# Reshaping a minibinder on an FHA domain

The surface this binder covers, on an FHA domain-containing protein from Comamonadaceae, is an exposed β-strand edge flanked by valine-rich patches and charged loops. The 66-residue binder lays a short strand along that edge and two helices beside it.

Target: MDYEKTMLFKPGMALPKIANSRPAPLTPAAPLQADVKVLSGAAAGRQVSLVKVVTTIGKPGVAVASITKRHHGFVLAHVEGDEKPVLNGESITDVPVTLKDGDRIEVVGTTMLFIQR

Starting binder: GEDEGFTFQQAVIDEPEDKKEWRKVERQLVRKQRKEYRKRGLLKKMRKRIREFKRNFRKLWKYYKQ

Predicted starting complex, target first:
């Protein structure tokens, strides 16, 4: 007769809820969110959101660095001047370097913090 | 020198997909750089710096694309 007994015979509730175990069909493009916060110098307290593909930082005519937004992170590079950026106390080379949350960047004596969420 | 001396400049183009779009990003940033040099009266001294900026920025395409 009823194998599992009569437990499920409740006609008034004809709709068992199904858990939403469907896998998401989309691979969301994780938006990269990062800021640069100036820690020293006359610009101290400024914070710039890195929402555009390229942000240049520095003093035109003296030294300028760039931060480039890629699909997989942010890249620091030297683009102008005689002084290369300093990353965590070490001058970078002509080879761009990938930034990590908490990195400290110095450009023309101005120190700033890279923040990625 | 000046009260601020330190600048941030950003390109408007969000996701350049080829070298032509990368050159548009370069042109936008170069225009902003020239504006800073003009504001300070340094155009004559900055021709070499703009050339340097362009050279270095063009190299970044391969790192952006990777």
């Amino acid at each position: 007769m009823d194998y599992e007994k009569t437990m499920l015979f409740k006609p008034g509730m004809a709709l068992p809820k199904i858990a939403n175990s469907r896998p998401a069909p989309l691979t969301p493009a994780a938006p990269l969110q990062a800021d640069v916060k100036v820690l020293s110098g006359a610009a101290a307290g400024r914070q710039v959101s890195l929402v555009k593909v390229v942000t240049t930082i520095g003093k035109p005519g003296v030294a300028v660095a760039s931060i480039t937004k890629r699909h997989h992170g942010f890249v620091l590079a030297h683009v102008e001047g005689d002084e290369k950026p300093v990353l965590n106390g070490e001058s970078i080379t002509d080879v761009p370097v990938t930034l990590k949350d908490g990195d400290r960047i110095e450009v023309v004596g101005t120190t700033m913090l890279f923040i990625q969420r | 020198g000046e009260d601020e001396g330190f600048t941030f400049q950003q390109a408007v183009i969000d996701e350049p997909e080829d070298k032509k779009e990368w050159r548009k990003v370069e042109r936008q940033l170069v225009r902003k750089q020239r504006k800073e040099y003009r504001k300070r009266g340094l155009l004559k001294k900055m021709r070499k710096r703009i050339r340097e900026f362009k050279r270095n920025f063009r190299k970044l395409w391969k790192y952006y694309k990777q």

All structures and effects here are computed predictions, plausible but untested. Substitutions always refer to the binder, and each variant is compared with the parent sequence, the best so far.

## E4→P, F8→I

E4 has no steady contact, while F8, on the binder's strand, lies against target V38, V48 and I57. Predicted affinity is essentially unchanged, so the parent sequence stays. P4 grazes target K59, and I8 keeps V48 and I57, suggesting a smaller hydrophobe suffices here.

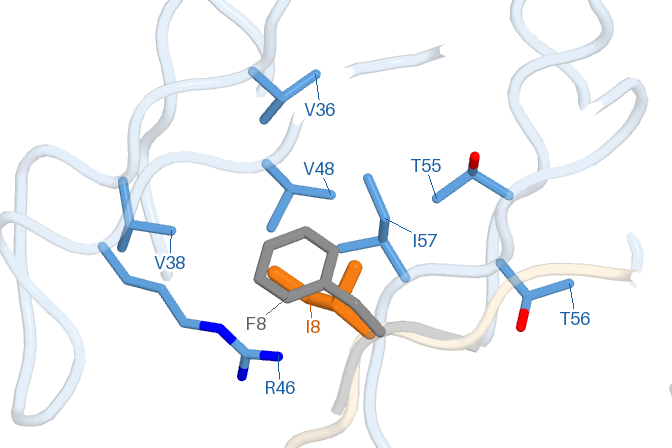
F8→I near target V38, V48 and I57, with the old side chain gray, the new one orange and target residues blue. Only one of the repeated predictions is pictured each time, with dashes for its possible hydrogen bonds; the discussion ignores those that don't recur across predictions.

## E52→D, Y64→F

In the second helix, E52 rests on target E80 and hydrogen-bonds to the G81 backbone; Y64 covers target V53 and T68. Predicted affinity is much lower. D52, probably too short, only brushes target V79, and F64 barely reaches target R70. Either loss could be responsible.

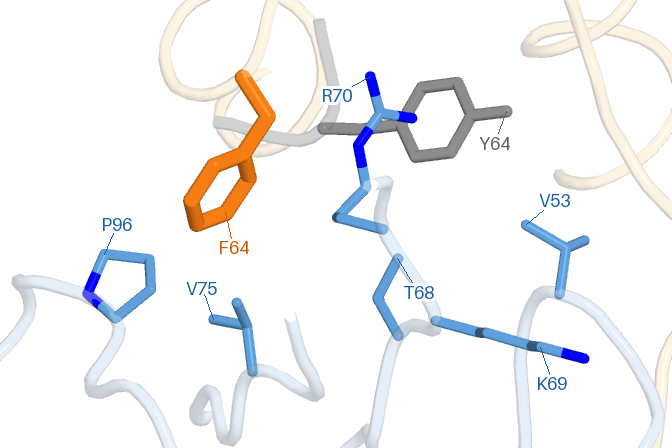
Y64→F near target V53, T68 and R70.

## E4→D, G5→D, Q9→A, R49→T

E4 is free, G5 skims target G58–P60, Q9 pairs backbones with target T56, and R49 forms a salt bridge with target D82. This variant has lower predicted affinity. The aspartates add no contacts and A9 keeps the pairing, but T49 retains only target E80, making the lost salt bridge a plausible cause.

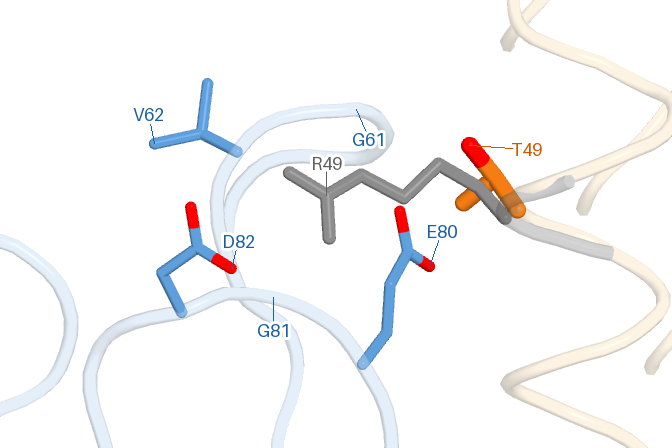
R49→T near target E80, G81 and D82.

## E4→K, R49→Q, F57→W, Y63→K

Besides the free E4 and the salt-bridging R49, this changes F57, which sits on target V54, and Y63, on target P96. Predicted affinity is far lower, and no reliable complex emerges. Lost charge pairing or disturbed aromatic packing could each contribute.

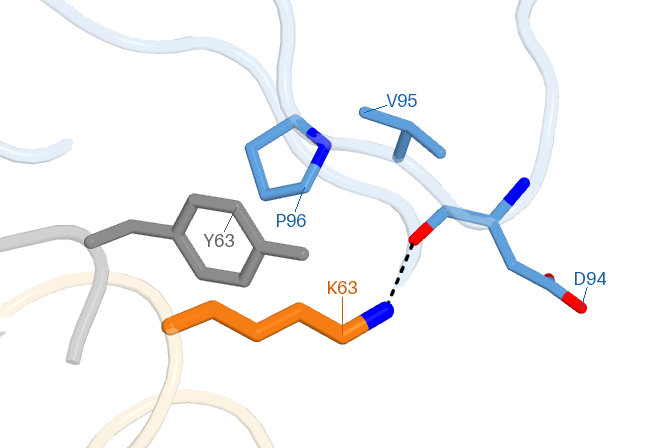
Y63→K near target V95 and P96.

## Q9→Y, Q33→E

Q9 pairs with target T56, while Q33, in the first helix, leans on target P60 and hydrogen-bonds to E80. Predicted affinity is higher, and this becomes the parent sequence. Y9 keeps the pairing; E33 keeps P60 but brings like charge near E80, which should be unfavorable. Binder R49 gains a salt bridge to target E80, and binder K45 a hydrogen bond to the target G61 backbone. These indirect gains may explain the result, though neither substitution can be credited alone.

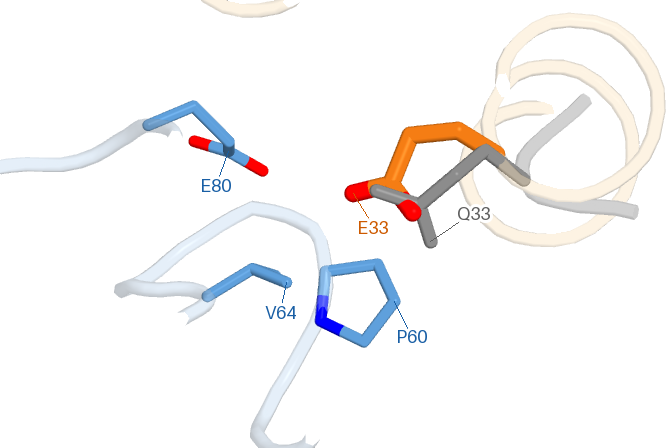
Q33→E near target P60, V64 and E80.

## D3→L, T7→A, R49→K, N56→M

D3 touches target A42, T7 hydrogen-bonds to target G58, R49 bridges target E80 and D82, and N56 hydrogen-bonds to the target V79 backbone. The model finds no convincing pose, and predicted affinity is much lower. Lysine preserves the charge, but the set removes several hydrogen-bonding groups, which may matter more.

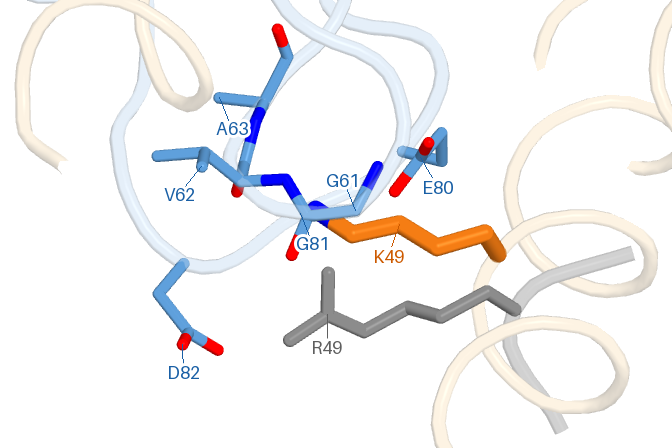
R49→K, overlaid on the parent's pose, near target G61, E80 and D82.

## T7→V, I13→Y

T7 binds the target G58 backbone through both main chain and hydroxyl; I13 grazes target V53. Together the substitutions give lower predicted affinity. V7 keeps the strand pairing and touches target P60, while Y13 still only grazes. The missing hydroxyl may contribute, as may binder R49 losing its bonds to target G61 and E80.

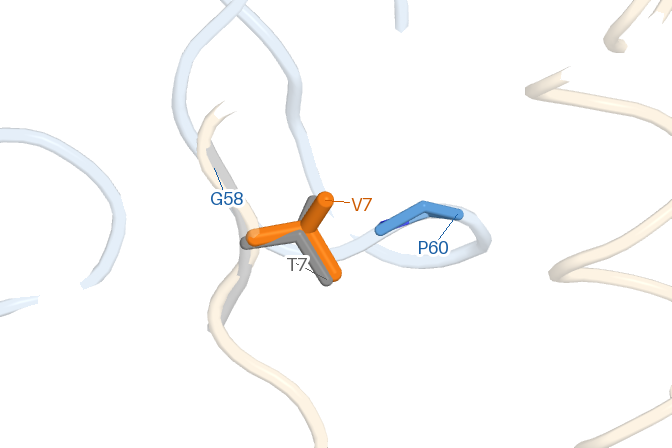
T7→V near target G58 and P60.

## A11→K, F53→Q, F57→E, Y63→F

A11 pairs backbones with target V54, and F53, F57 and Y63 cover target V79, V54 and P96, respectively. Predicted affinity is far lower, with no dependable placement of the binder. Polar side chains at binder positions 53 and 57 probably suit the valine patch poorly.

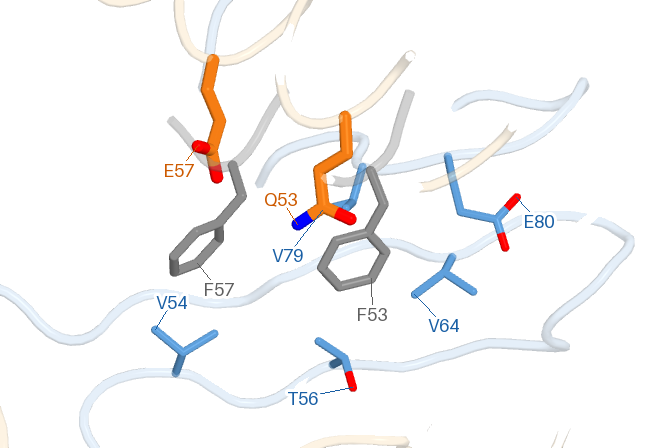
F53→Q and F57→E, overlaid on the parent's pose, near target V54, T56 and V79.

## E2→Q, Y64→F

E2 makes a backbone hydrogen bond to target K59, and Y64 lies on target V53 and T68. The result is much lower predicted affinity. Q2 barely meets K59, and F64 trades V53 for target R70. Both variants carrying F64 lose the V53 contact and fare poorly, which implicates the tyrosine's hydroxyl without isolating it.

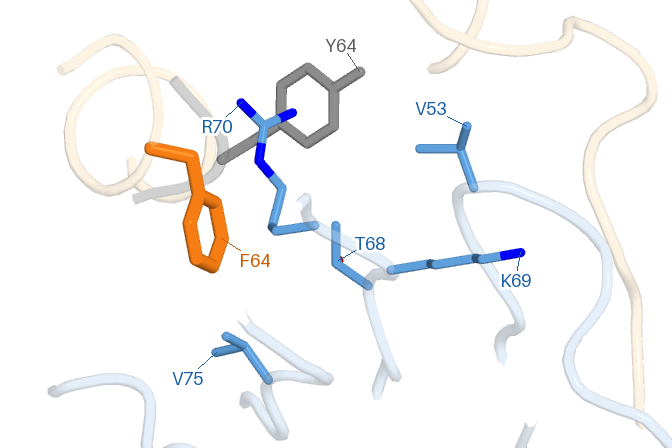
Y64→F near target V53, T68 and R70.

## Y37→K, Y63→L

Y37 covers target P60 and G61 and hydrogen-bonds to G61 and E80; Y63 rests on target P96. Without these tyrosines, predicted affinity is far lower and the pose is uncertain. Aromatic rings pack well against prolines, which lysine and leucine may not reproduce.

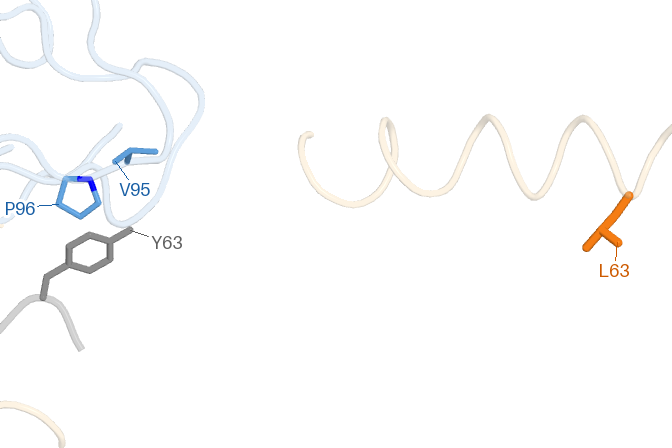
Y63→L, overlaid on the parent's pose, near target V95 and P96.

## Q10→F, V12→I

Q10 hydrogen-bonds to target T55 and the S49 backbone, while V12 skims target K52. Predicted affinity is much lower here. I12 likewise skims K52, but F10 makes only glancing contacts, and binder F6 slips off target I57 and K59. A phenyl ring cannot replace the amide's hydrogen bonds, so the strand probably loses an anchor.

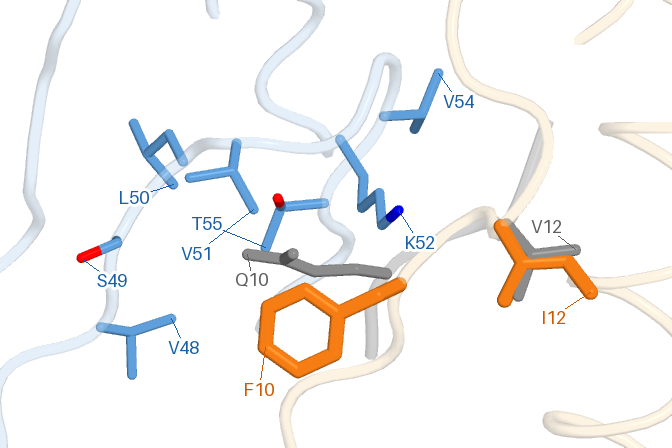
Q10→F and V12→I near target S49, K52 and T55.

## E36→M, E52→H

E36 lies on target P60, and E52 on target E80, with a hydrogen bond to the G81 backbone. Predicted affinity comes out lower. M36 keeps P60, whereas H52, like D52 earlier, only brushes target V79. Glutamate's reach to G81 may outweigh its repulsion from E80.

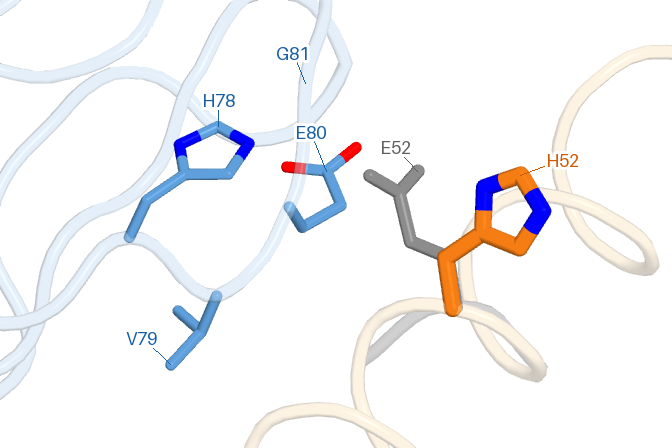
E52→H near target V79, E80 and G81.

## F8→I, V12→K, I13→Y, E15→K

F8 fills a hydrophobic patch around target V38, V48 and I57. V12 and I13 graze target K52 and V53, and E15 has no steady partner. This combination has higher predicted affinity and becomes the parent sequence. I8 contacts target R46, V48 and I57, and the lysines add no firm contact. Y13 now pairs backbones with target V53, and binder Q10 gains a hydrogen bond to the target V51 backbone. Extended pairing may be the benefit, but it seems to depend on context, since Y13 did not form it alongside V7.

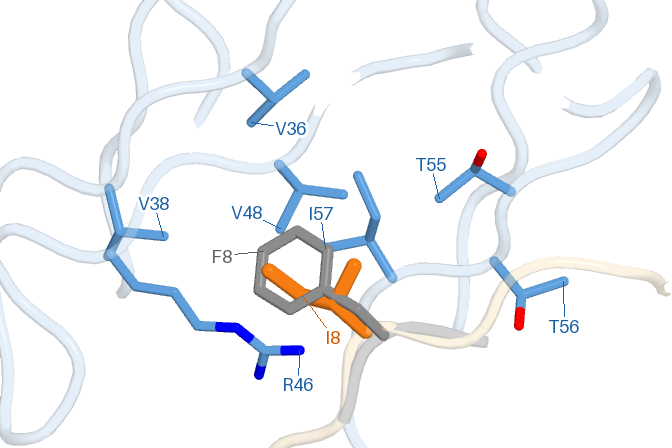
F8→I near target R46, V48 and I57.

## Y37→M, N56→F

Y37 spans target P60, G61 and E80, and N56 hydrogen-bonds to the target V79 backbone. Predicted affinity is far lower, and no trustworthy pose remains. Neither replacement offers a comparable hydrogen-bonding group, so polar partners on the target may go unsatisfied.

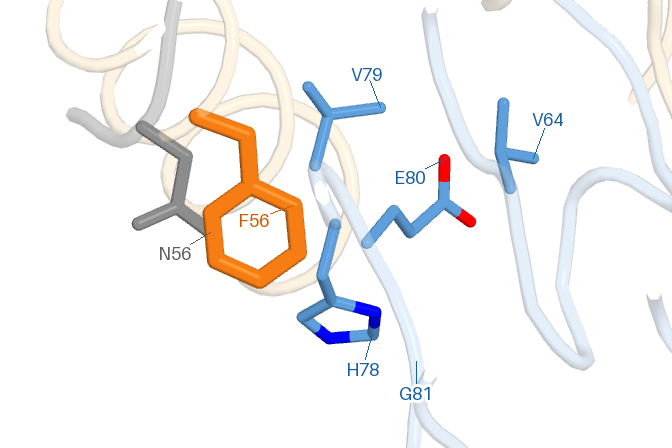
N56→F, overlaid on the parent's pose, near target H78, V79 and E80.

## K12→R, D14→G, R49→L, E52→V

K12 skims target K52, D14 forms a salt bridge with it, and R49 and E52 hold the target's E80–D82 stretch. The binder can no longer be placed reliably, and predicted affinity is much lower. Stripping these salt bridges and hydrogen bonds together is the likely reason.

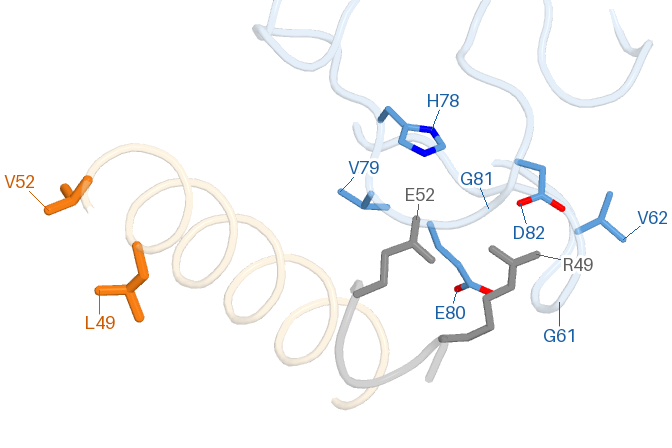
R49→L and E52→V, overlaid on the parent's pose, near target E80, G81 and D82.

## Y13→E, E33→L

Y13 pairs backbones with target V53; E33 touches target P60, close to the like-charged E80. Predicted affinity is about the same, and the parent sequence is retained. E13 keeps the pairing, suggesting the ring is dispensable. L33 lies against P60 and E80 without repulsion, although binder E52 now sits close to E80's charge.

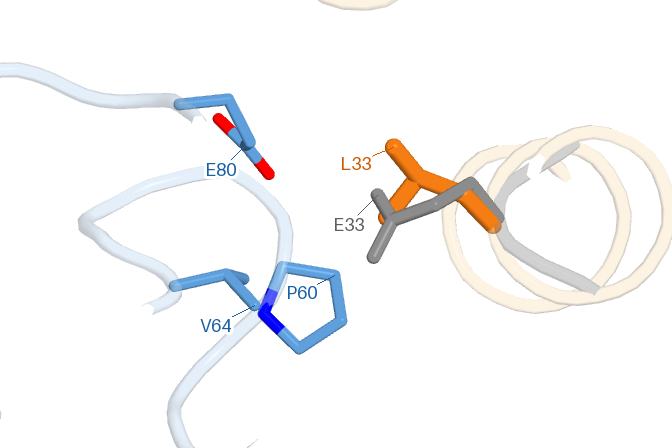
E33→L near target P60, V64 and E80.

## What this target wants

The best design carries F8→I, Q9→Y, V12→K, I13→Y, E15→K and Q33→E. Its predicted affinity is far higher than the starting binder's, with a confidently modelled interface.

Final binder: GEDEGFTIYQAKYDKPEDKKEWRKVERQLVRKERKEYRKRGLLKKMRKRIREFKRNFRKLWKYYKQ

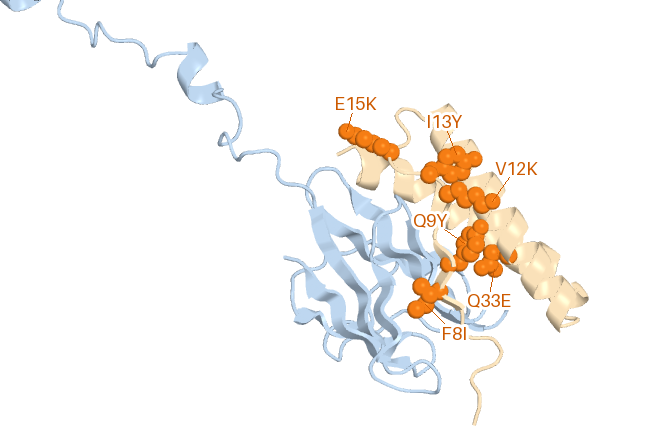
The final complex, with the target pale blue, the binder pale orange and side chains that differ from the start as orange spheres.

The predictions favor a binder whose positions 7, 9, 11 and 13 pair backbones with target G58, T56, V54 and V53. Along that stretch they favor hydrophobes at 6 and 8, the hydrogen-bonding T7 and Q10, and an acid at 14 facing target K52.

On the helices, they favor F53 and F57 over the target's valines and tyrosines at 37, 63 and 64. The target's V79–D82 stretch appears to suit binder R49, E52 and N56, which supply charge pairing and hydrogen bonds to its backbone.

Binder positions 8, 13 and 33 look comparatively tolerant. The predictions argue against shortening the polar anchors, making them hydrophobic, or putting polar residues on the valine patch, though each such judgment rests on substitutions made in groups.